Mutating a minibinder against a CNH domain-containing protein

The target is a CNH domain-containing protein from Clupeocephala.

Target sequence: MALLCGRNRHVHLHPWGVLEGAEAAFDIKLTETKGCQALTTGVLRPGGPACLLAAVKRQVLCYEITRAKPHHRKLWEVQAPGVAQWLGMVRERLCVGYPSGFALLALQGESSPVSLVSPGDPSLAFLAQQPLDALHALEVGTTELLLCFSQLGIYVDPTGKRSRAQELMWPATPLACSTSRFVFVFEWLSC

Starting binder: SRKLRLEIFYLDPEADDIAKMTVIVSPDGKMEIEMDKPFRGLTKEDIRLIKQAIRLAQKIVKENN

The predicted pose of the binder on its target:
């Protein structure tokens, strides 16, 4: 299990049972994660290792996490299109949220990142006029994604083209991600 | 019709520890809220952000059912 710890917001690895009062414990500090703004876990390739992904400024660091010592190994790092505000697995791919955007990141050996806010869609051009904080991306059915920003949500198809004419609106609450002590996770529950 | 789970992780400003709130929103509008420990040291802005996240969850469920 990985936690953001300390005023410098380093990622620390703990055995799952430590928070439940288990006997055996370790606390491993990942020193390159100073100022970590977002983290997630996932399996990035079929049959591949369980990974921890940590965002620091415009970098996303990837670590393999194992139950055996030494419990971690840095695999790679990749640059995000902007200062990362959110990380998540979306349609089994690594997604990063940054001001006014979301993108599927290119893994080692892949092409460039794929924007989920298509530059060729004029109905999304307003996002470039005023940067909005990226909060979360959520799958909706099999054909859509909901991109959640600080003031509104936008539905897009998997190519980043707007899929619904109306955005979700809620009362504006700008919150600088660098001062936020919250991580929000939305997940549809199975029936 | 599906339920939407919103998990809110809060970093306590005085401790190297994280508190979690779980909100489950049902298609009928009912909400179930659980906390593993209190959120301490919340500002007015923090409370407003939590409320907005809950409202977003409710809107997502309503629009997609």
């Amino acid at each position: 299990m990985a936690l953001l710890c300390g005023r410098n917001r380093h990622v620390h690895l703990h055995p799952w049972g430590v928070l439940e009062g288990a006997e055996a414990a370790f606390d491993i500090k990942l020193t390159e994660t100073k100022g970590c703004q977002a983290l997630t876990t996932g399996v990035l390739r079929p049959g591949g290792p369980a990974c921890l992904l940590a965002a620091v400024k415009r970098q996303v660091l990837c670590y393999e996490i194992t139950r055996a010592k030494p419990h971690h190994r840095k695999l790679w790092e990749v640059q995000a299109p902007g200062v990362a505000q959110w990380l998540g697995m979306v349609r089994e791919r690594l997604c990063v949220g940054y001001p006014s955007g979301f993108a599927l990141l290119a893994l080692q050996g892949e092409s460039s990142p794929v924007s989920l806010v298509s530059p060729g869609d004029p109905s999304l051009a307003f996002l470039a006029q005023q940067p909005l904080d990226a909060l979360h991306a959520l799958e909706v059915g099999t054909t859509e994604l909901l991109l959640c920003f600080s003031q509104l949500g936008i539905y897009v198809d998997p190519t980043g083209k707007r899929s619904r004419a109306q955005e979700l609106m809620w009362p504006a609450t700008p919150l600088a991600c660098s001062t936020s002590r919250f991580v929000f996770v939305f997940e549809w529950l199975s029936c | 019709s599906r339920k939407l789970r919103l998990e809110i992780f809060y970093l306590d400003p005085e401790a190297d520890d994280i508190a979690k709130m779980t909100v489950i929103v049902s298609p009928d509008g009912k909400m179930e809220i659980e906390m593993d420990k209190p959120f301490r040291g919340l500002t007015k802005e923090d409370i407003r952000l939590i409320k907005q996240a809950i409202r977003l969850a409710q809107k997502i469920v309503k629009e997609n059912n």

Every structure and binding effect here is predicted by computation, and none was measured.

What happens if the binder's Leu11, whose backbone hydrogen-bonds to target Arg181, becomes His? Predicted binding is essentially unchanged. The bond persists and the histidine touches target Cys5, to no evident benefit. The starting design remains the reference, the best so far.

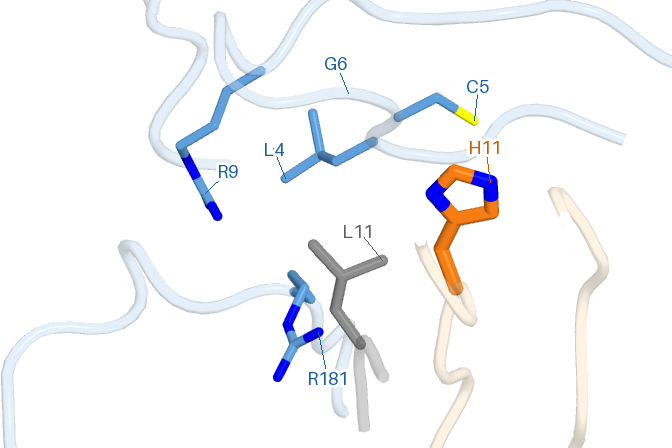
Leu11 to His near target Cys5 and Arg181, with the old side chain gray, the new one orange and target residues blue. Only one of the repeated predictions is pictured each time, with dashes for its possible hydrogen bonds; the text follows the consensus of the predictions, so the two can differ.

Binder Arg2 contacts target Trp188 and Leu189, while Leu6 lies against target Phe184 and Phe186. How do Arg2 to Tyr and Leu6 to Phe fare together? The candidate ranks far lower. No reliable bound structure emerges, so neither mutation can be singled out.

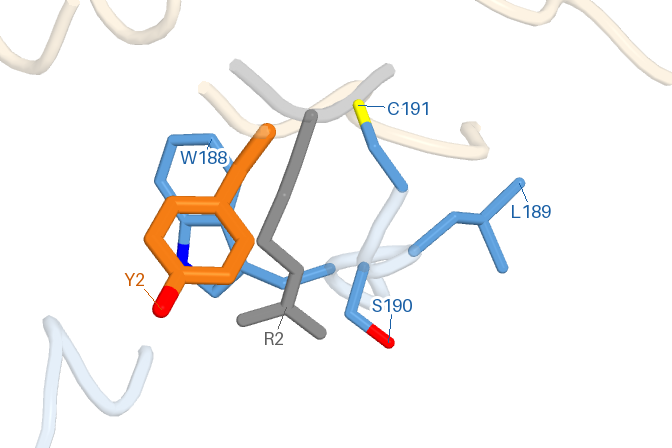
Arg2 to Tyr beside target Trp188 and Leu189.

What about Ile8 to Phe, against target Phe182 and Phe184, with Ile18 to Phe, against target Leu3? Predicted binding is much weaker. The binder cannot be placed with confidence, perhaps because the rings need more room than the isoleucines.

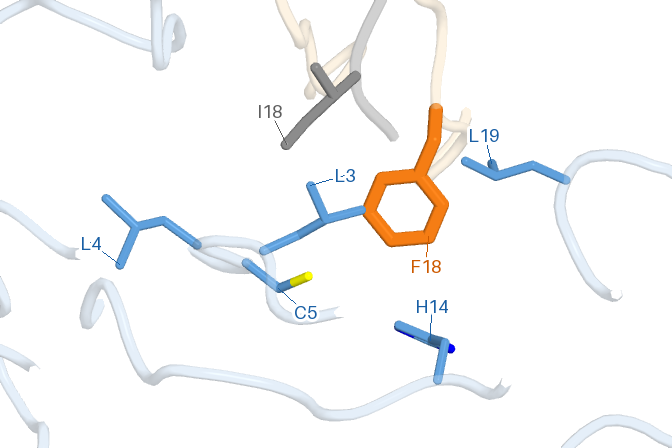
Ile18 to Phe near target Leu3, Leu4 and Cys5.

Suppose the binder's contacts with target Phe182, Phe184 and Phe186 are altered by Leu6 to Tyr and Ile8 to Gln. What follows? Predicted affinity is far lower. The bound arrangement is uncertain, but burying polar groups among phenylalanines is probably costly.

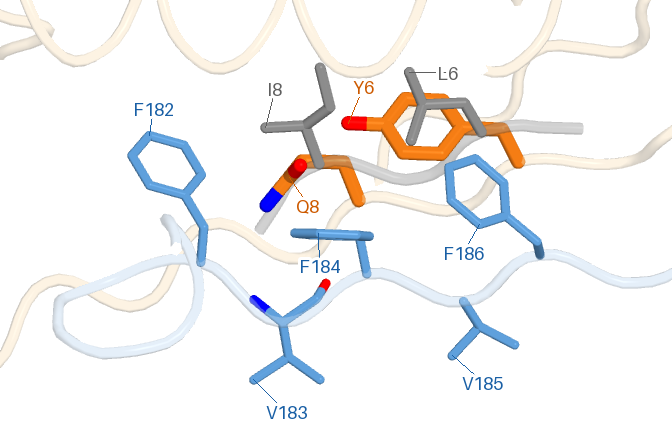
Leu6 to Tyr and Ile8 to Gln along target Phe182 through Phe186.

In the binder's helix, Ile60 touches target Leu138, Leu146 and Trp188. Does Ile60 to Leu matter? It is predicted to improve binding, and becomes the reference. Of those partners Leu60 keeps only Trp188, which binder Val61 now also touches, while binder Leu56 loses target Cys148. The different branching may settle the helix against the tryptophan.

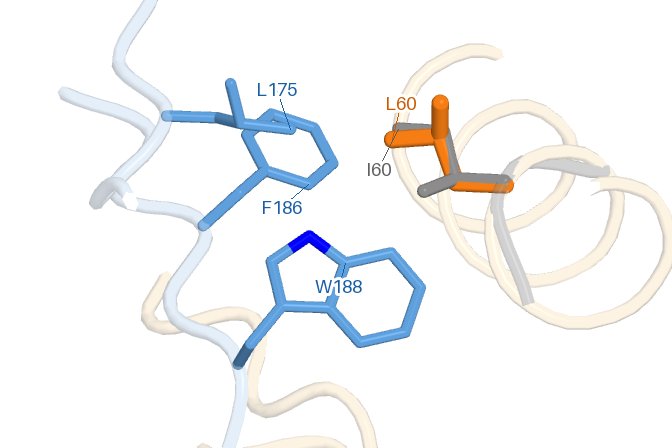
Ile60 to Leu near target Leu175, Phe186 and Trp188.

Binder Lys3 and Arg5 both rest on target Leu189, and Arg5 forms a salt bridge with target Glu187. What do Lys3 to Tyr and Arg5 to Tyr do? They underperform badly in silico. The backbone bonds survive, and binder Ser1 adds one to target Cys191, but the salt bridge disappears and the side chain at position 3 moves from Leu189 to Cys191. This pair alone cannot show which change matters.

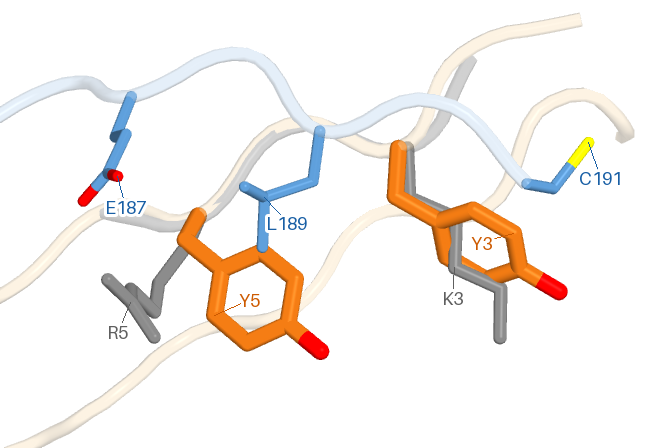
Lys3 to Tyr and Arg5 to Tyr beside target Glu187, Leu189 and Cys191.

How does the binder respond to Ile8 to Tyr, against target Phe182 and Phe184, plus Asn64 to Phe, against target Trp188? It ranks far below the reference. No dependable complex is modelled, and crowding at position 8 is again a plausible cause.

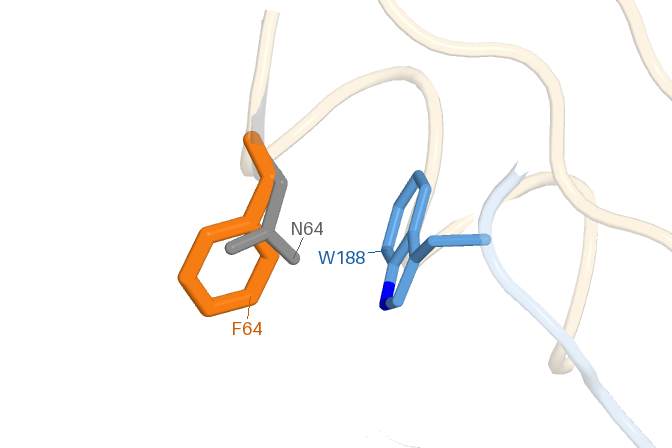
Asn64 to Phe beside target Trp188.

Binder Leu4 lies across target Phe186, Glu187 and Trp188, and Tyr10 across target Arg181 and Phe182. What comes of Leu4 to Glu with Tyr10 to Asn? The pair is predicted to impair binding severely. The binder's position is unresolved; both mutations probably remove useful nonpolar surface, and Glu187 may repel the new glutamate.

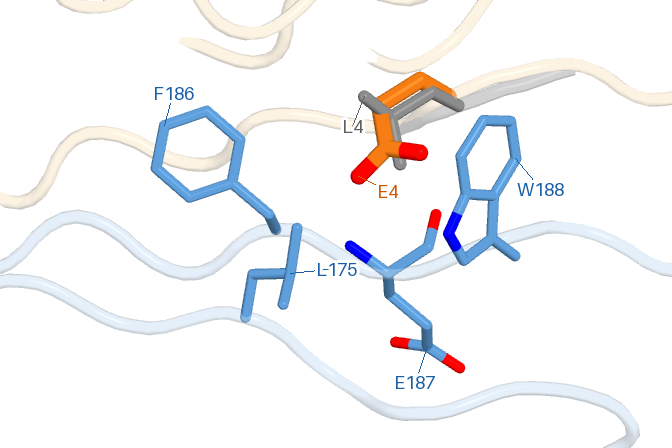
Leu4 to Glu near target Phe186, Glu187 and Trp188.

Binder Leu11 contacts target Arg181, whereas Asp16 has no consistent partner. Where do Leu11 to Ala and Asp16 to Gly lead? Predicted affinity is higher, and both are carried forward. The binder shifts: Ala11 keeps the backbone bond and meets target Leu138, while Gly16 grazes target Val140 and Gly141. Binder Phe9 reaches target Trp170, Ile18 reaches target Val140, and Asp17 forms a salt bridge with target Arg164. Smaller residues and glycine's flexibility may permit this new fit, though their contributions cannot be separated.

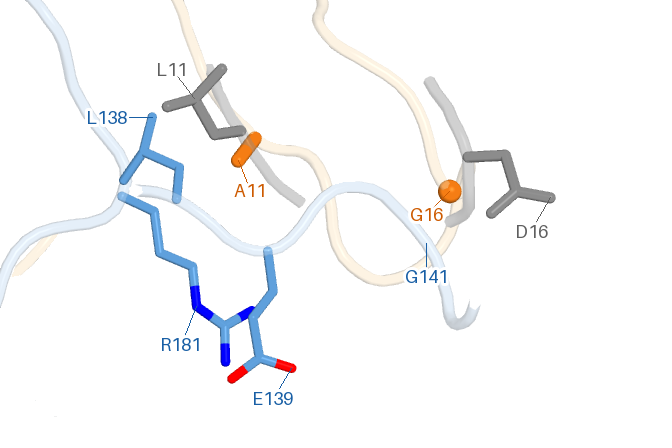
Leu11 to Ala and Asp16 to Gly near target Leu138, Gly141 and Arg181.

And Pro13 to Phe, in the binder loop that leans on target Arg181? Predicted binding is far weaker. No trustworthy placement is found, suggesting that the loop needs proline's constrained backbone or compact size.

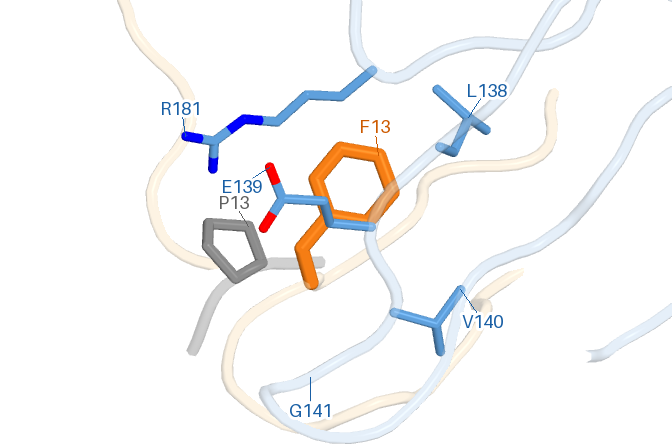
Pro13 to Phe near target Val140 and Arg181.

Binder Lys3 touches target Leu189, Leu4 spans target Phe186 through Trp188, and Ile18 now nestles against target Val140, Leu146 and Tyr155. What if Lys3 to Tyr, Leu4 to Tyr and Ile18 to Ala come together? This candidate ranks much lower. Without a credible structure, lost packing at 18 and added bulk at 3 or 4 all remain possible causes.

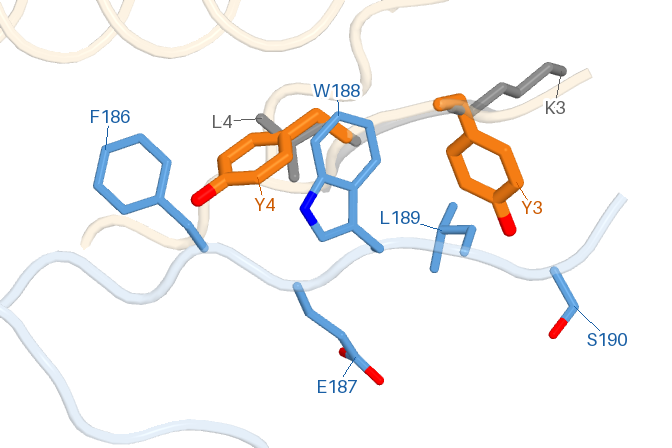
Lys3 to Tyr and Leu4 to Tyr along target Phe186 through Ser190.

Binder Glu7 bonds to the backbone of target Val185, Phe9 touches target Leu168, Trp170 and Val185, and Arg48 makes no lasting contact. How do Glu7 to His, Phe9 to Tyr and Arg48 to Glu compare with the reference? They outperform it in silico, and all are kept. His7 adds packing against target Pro171 and Val185 and a hydrogen bond to target Glu187. Tyr9 lies against target Trp170, Val183 and Val185, and binder Leu60 gains target Phe186. Replacing a negative charge near Glu187 with a hydrogen-bond donor may help, but no mutation earns the credit alone.

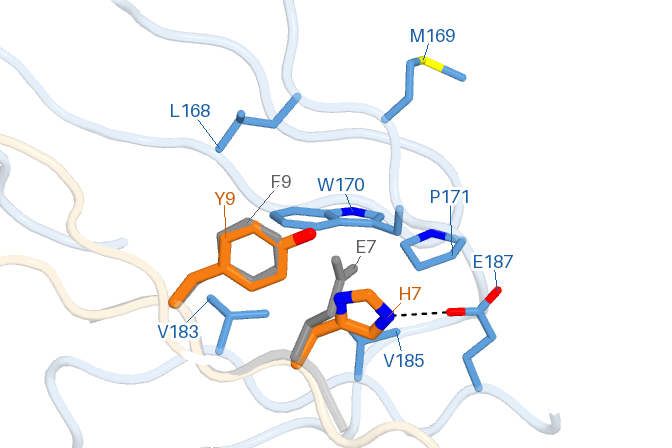
Glu7 to His and Phe9 to Tyr near target Trp170, Pro171, Val185 and Glu187.

What does Arg5 to Tyr do by itself, given the arginine's salt bridge with target Glu187? The candidate ranks about level, and the reference stays. Tyr5 keeps the backbone bond and rests against target Glu187 and Leu189. The bridge seems dispensable, which casts suspicion on Lys3 to Tyr in the earlier pair, although the reference has since changed.

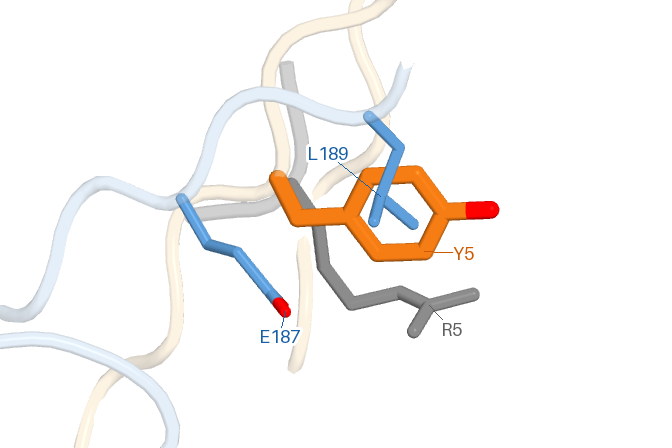
Arg5 to Tyr beside target Glu187 and Leu189.

Binder Arg2 touches target Trp188 and hydrogen-bonds to the backbone of target Leu189. Does Arg2 to Phe change things? Predicted affinity holds steady, and the mutation is not kept. Phe2 loses that bond but touches target Trp188 and Ser190. Binder Ser1 bonds to target Cys191 while binder Val61 leaves Trp188, so gains and losses may cancel.

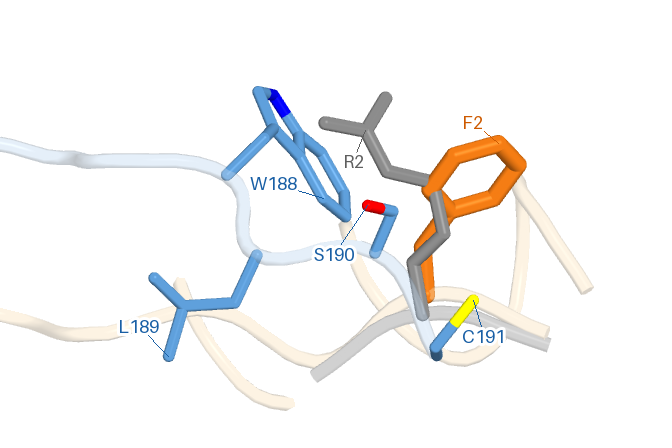
Arg2 to Phe beside target Trp188, Leu189 and Ser190.

What of Leu42 to Tyr, where a binder loop meets target Phe182? Predicted binding is weaker, so leucine stays. Tyr42 finds no stable partner, and binder Ala11 loses target Leu138, although Tyr9 gains target Leu168. The larger, more polar side chain probably cannot fit where leucine does.

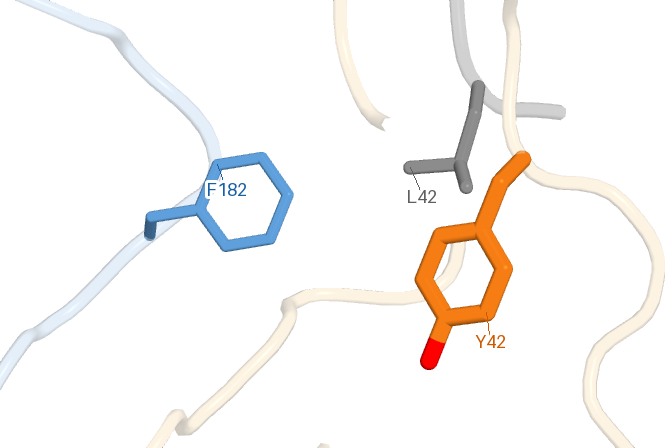
Leu42 to Tyr beside target Phe182.

Binder Arg2 contacts target Trp188 and Leu189, Arg5 pairs with target Glu187, and Ile24 just brushes Leu189. What results from Arg2 to Gln, Arg5 to Glu and Ile24 to Val? Predicted binding is about the same, and the reference stands. Gln2 still touches Trp188, Val24 has no regular contact, and Glu5 keeps its backbone bond despite the like charge of Glu187. Backbone pairing appears to matter more here than charge.

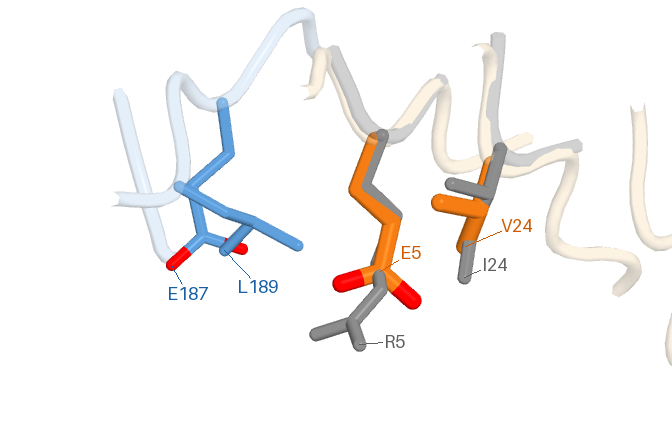
Arg5 to Glu and Ile24 to Val near target Glu187 and Leu189.

The best design overall carries Glu7 to His, Phe9 to Tyr, Leu11 to Ala, Asp16 to Gly, Arg48 to Glu and Ile60 to Leu. It ranks far higher than the start, with a confidently predicted interface.

Final binder: SRKLRLHIYYADPEAGDIAKMTVIVSPDGKMEIEMDKPFRGLTKEDIELIKQAIRLAQKLVKENN

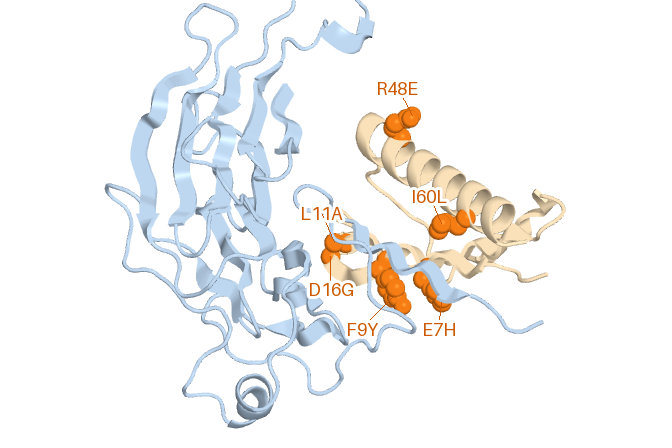
The final complex, with the target pale blue, the binder pale orange and the mutated side chains as orange spheres.

What, then, does this target want? The predictions favor a binder strand whose backbone, at positions 3, 5, 7, 9 and 11, pairs with target Arg181 through Leu189. They favor covering the aromatic row of target Phe182, Phe184, Phe186 and Trp188 with mostly aliphatic side chains: binder Leu4, Leu6, Ile8 and Leu42, and a helix face that includes Leu60 and Val61. On the strand's other face, binder His7 and Tyr9 together suit the surface around target Trp170, Val185 and Glu187. Small residues at binder positions 11 and 16, with Pro13 retained, accompany a fit that puts Ile18 on a hydrophobic patch and Asp17 beside target Arg164.

Binder positions 2 and 5 tolerate some variety, without predicted gain. The predictions argue against Phe at 13 and Tyr at 42 and, on evidence from combined mutations only, against Tyr at 3 and aromatic or polar replacements at 4, 6 and 8.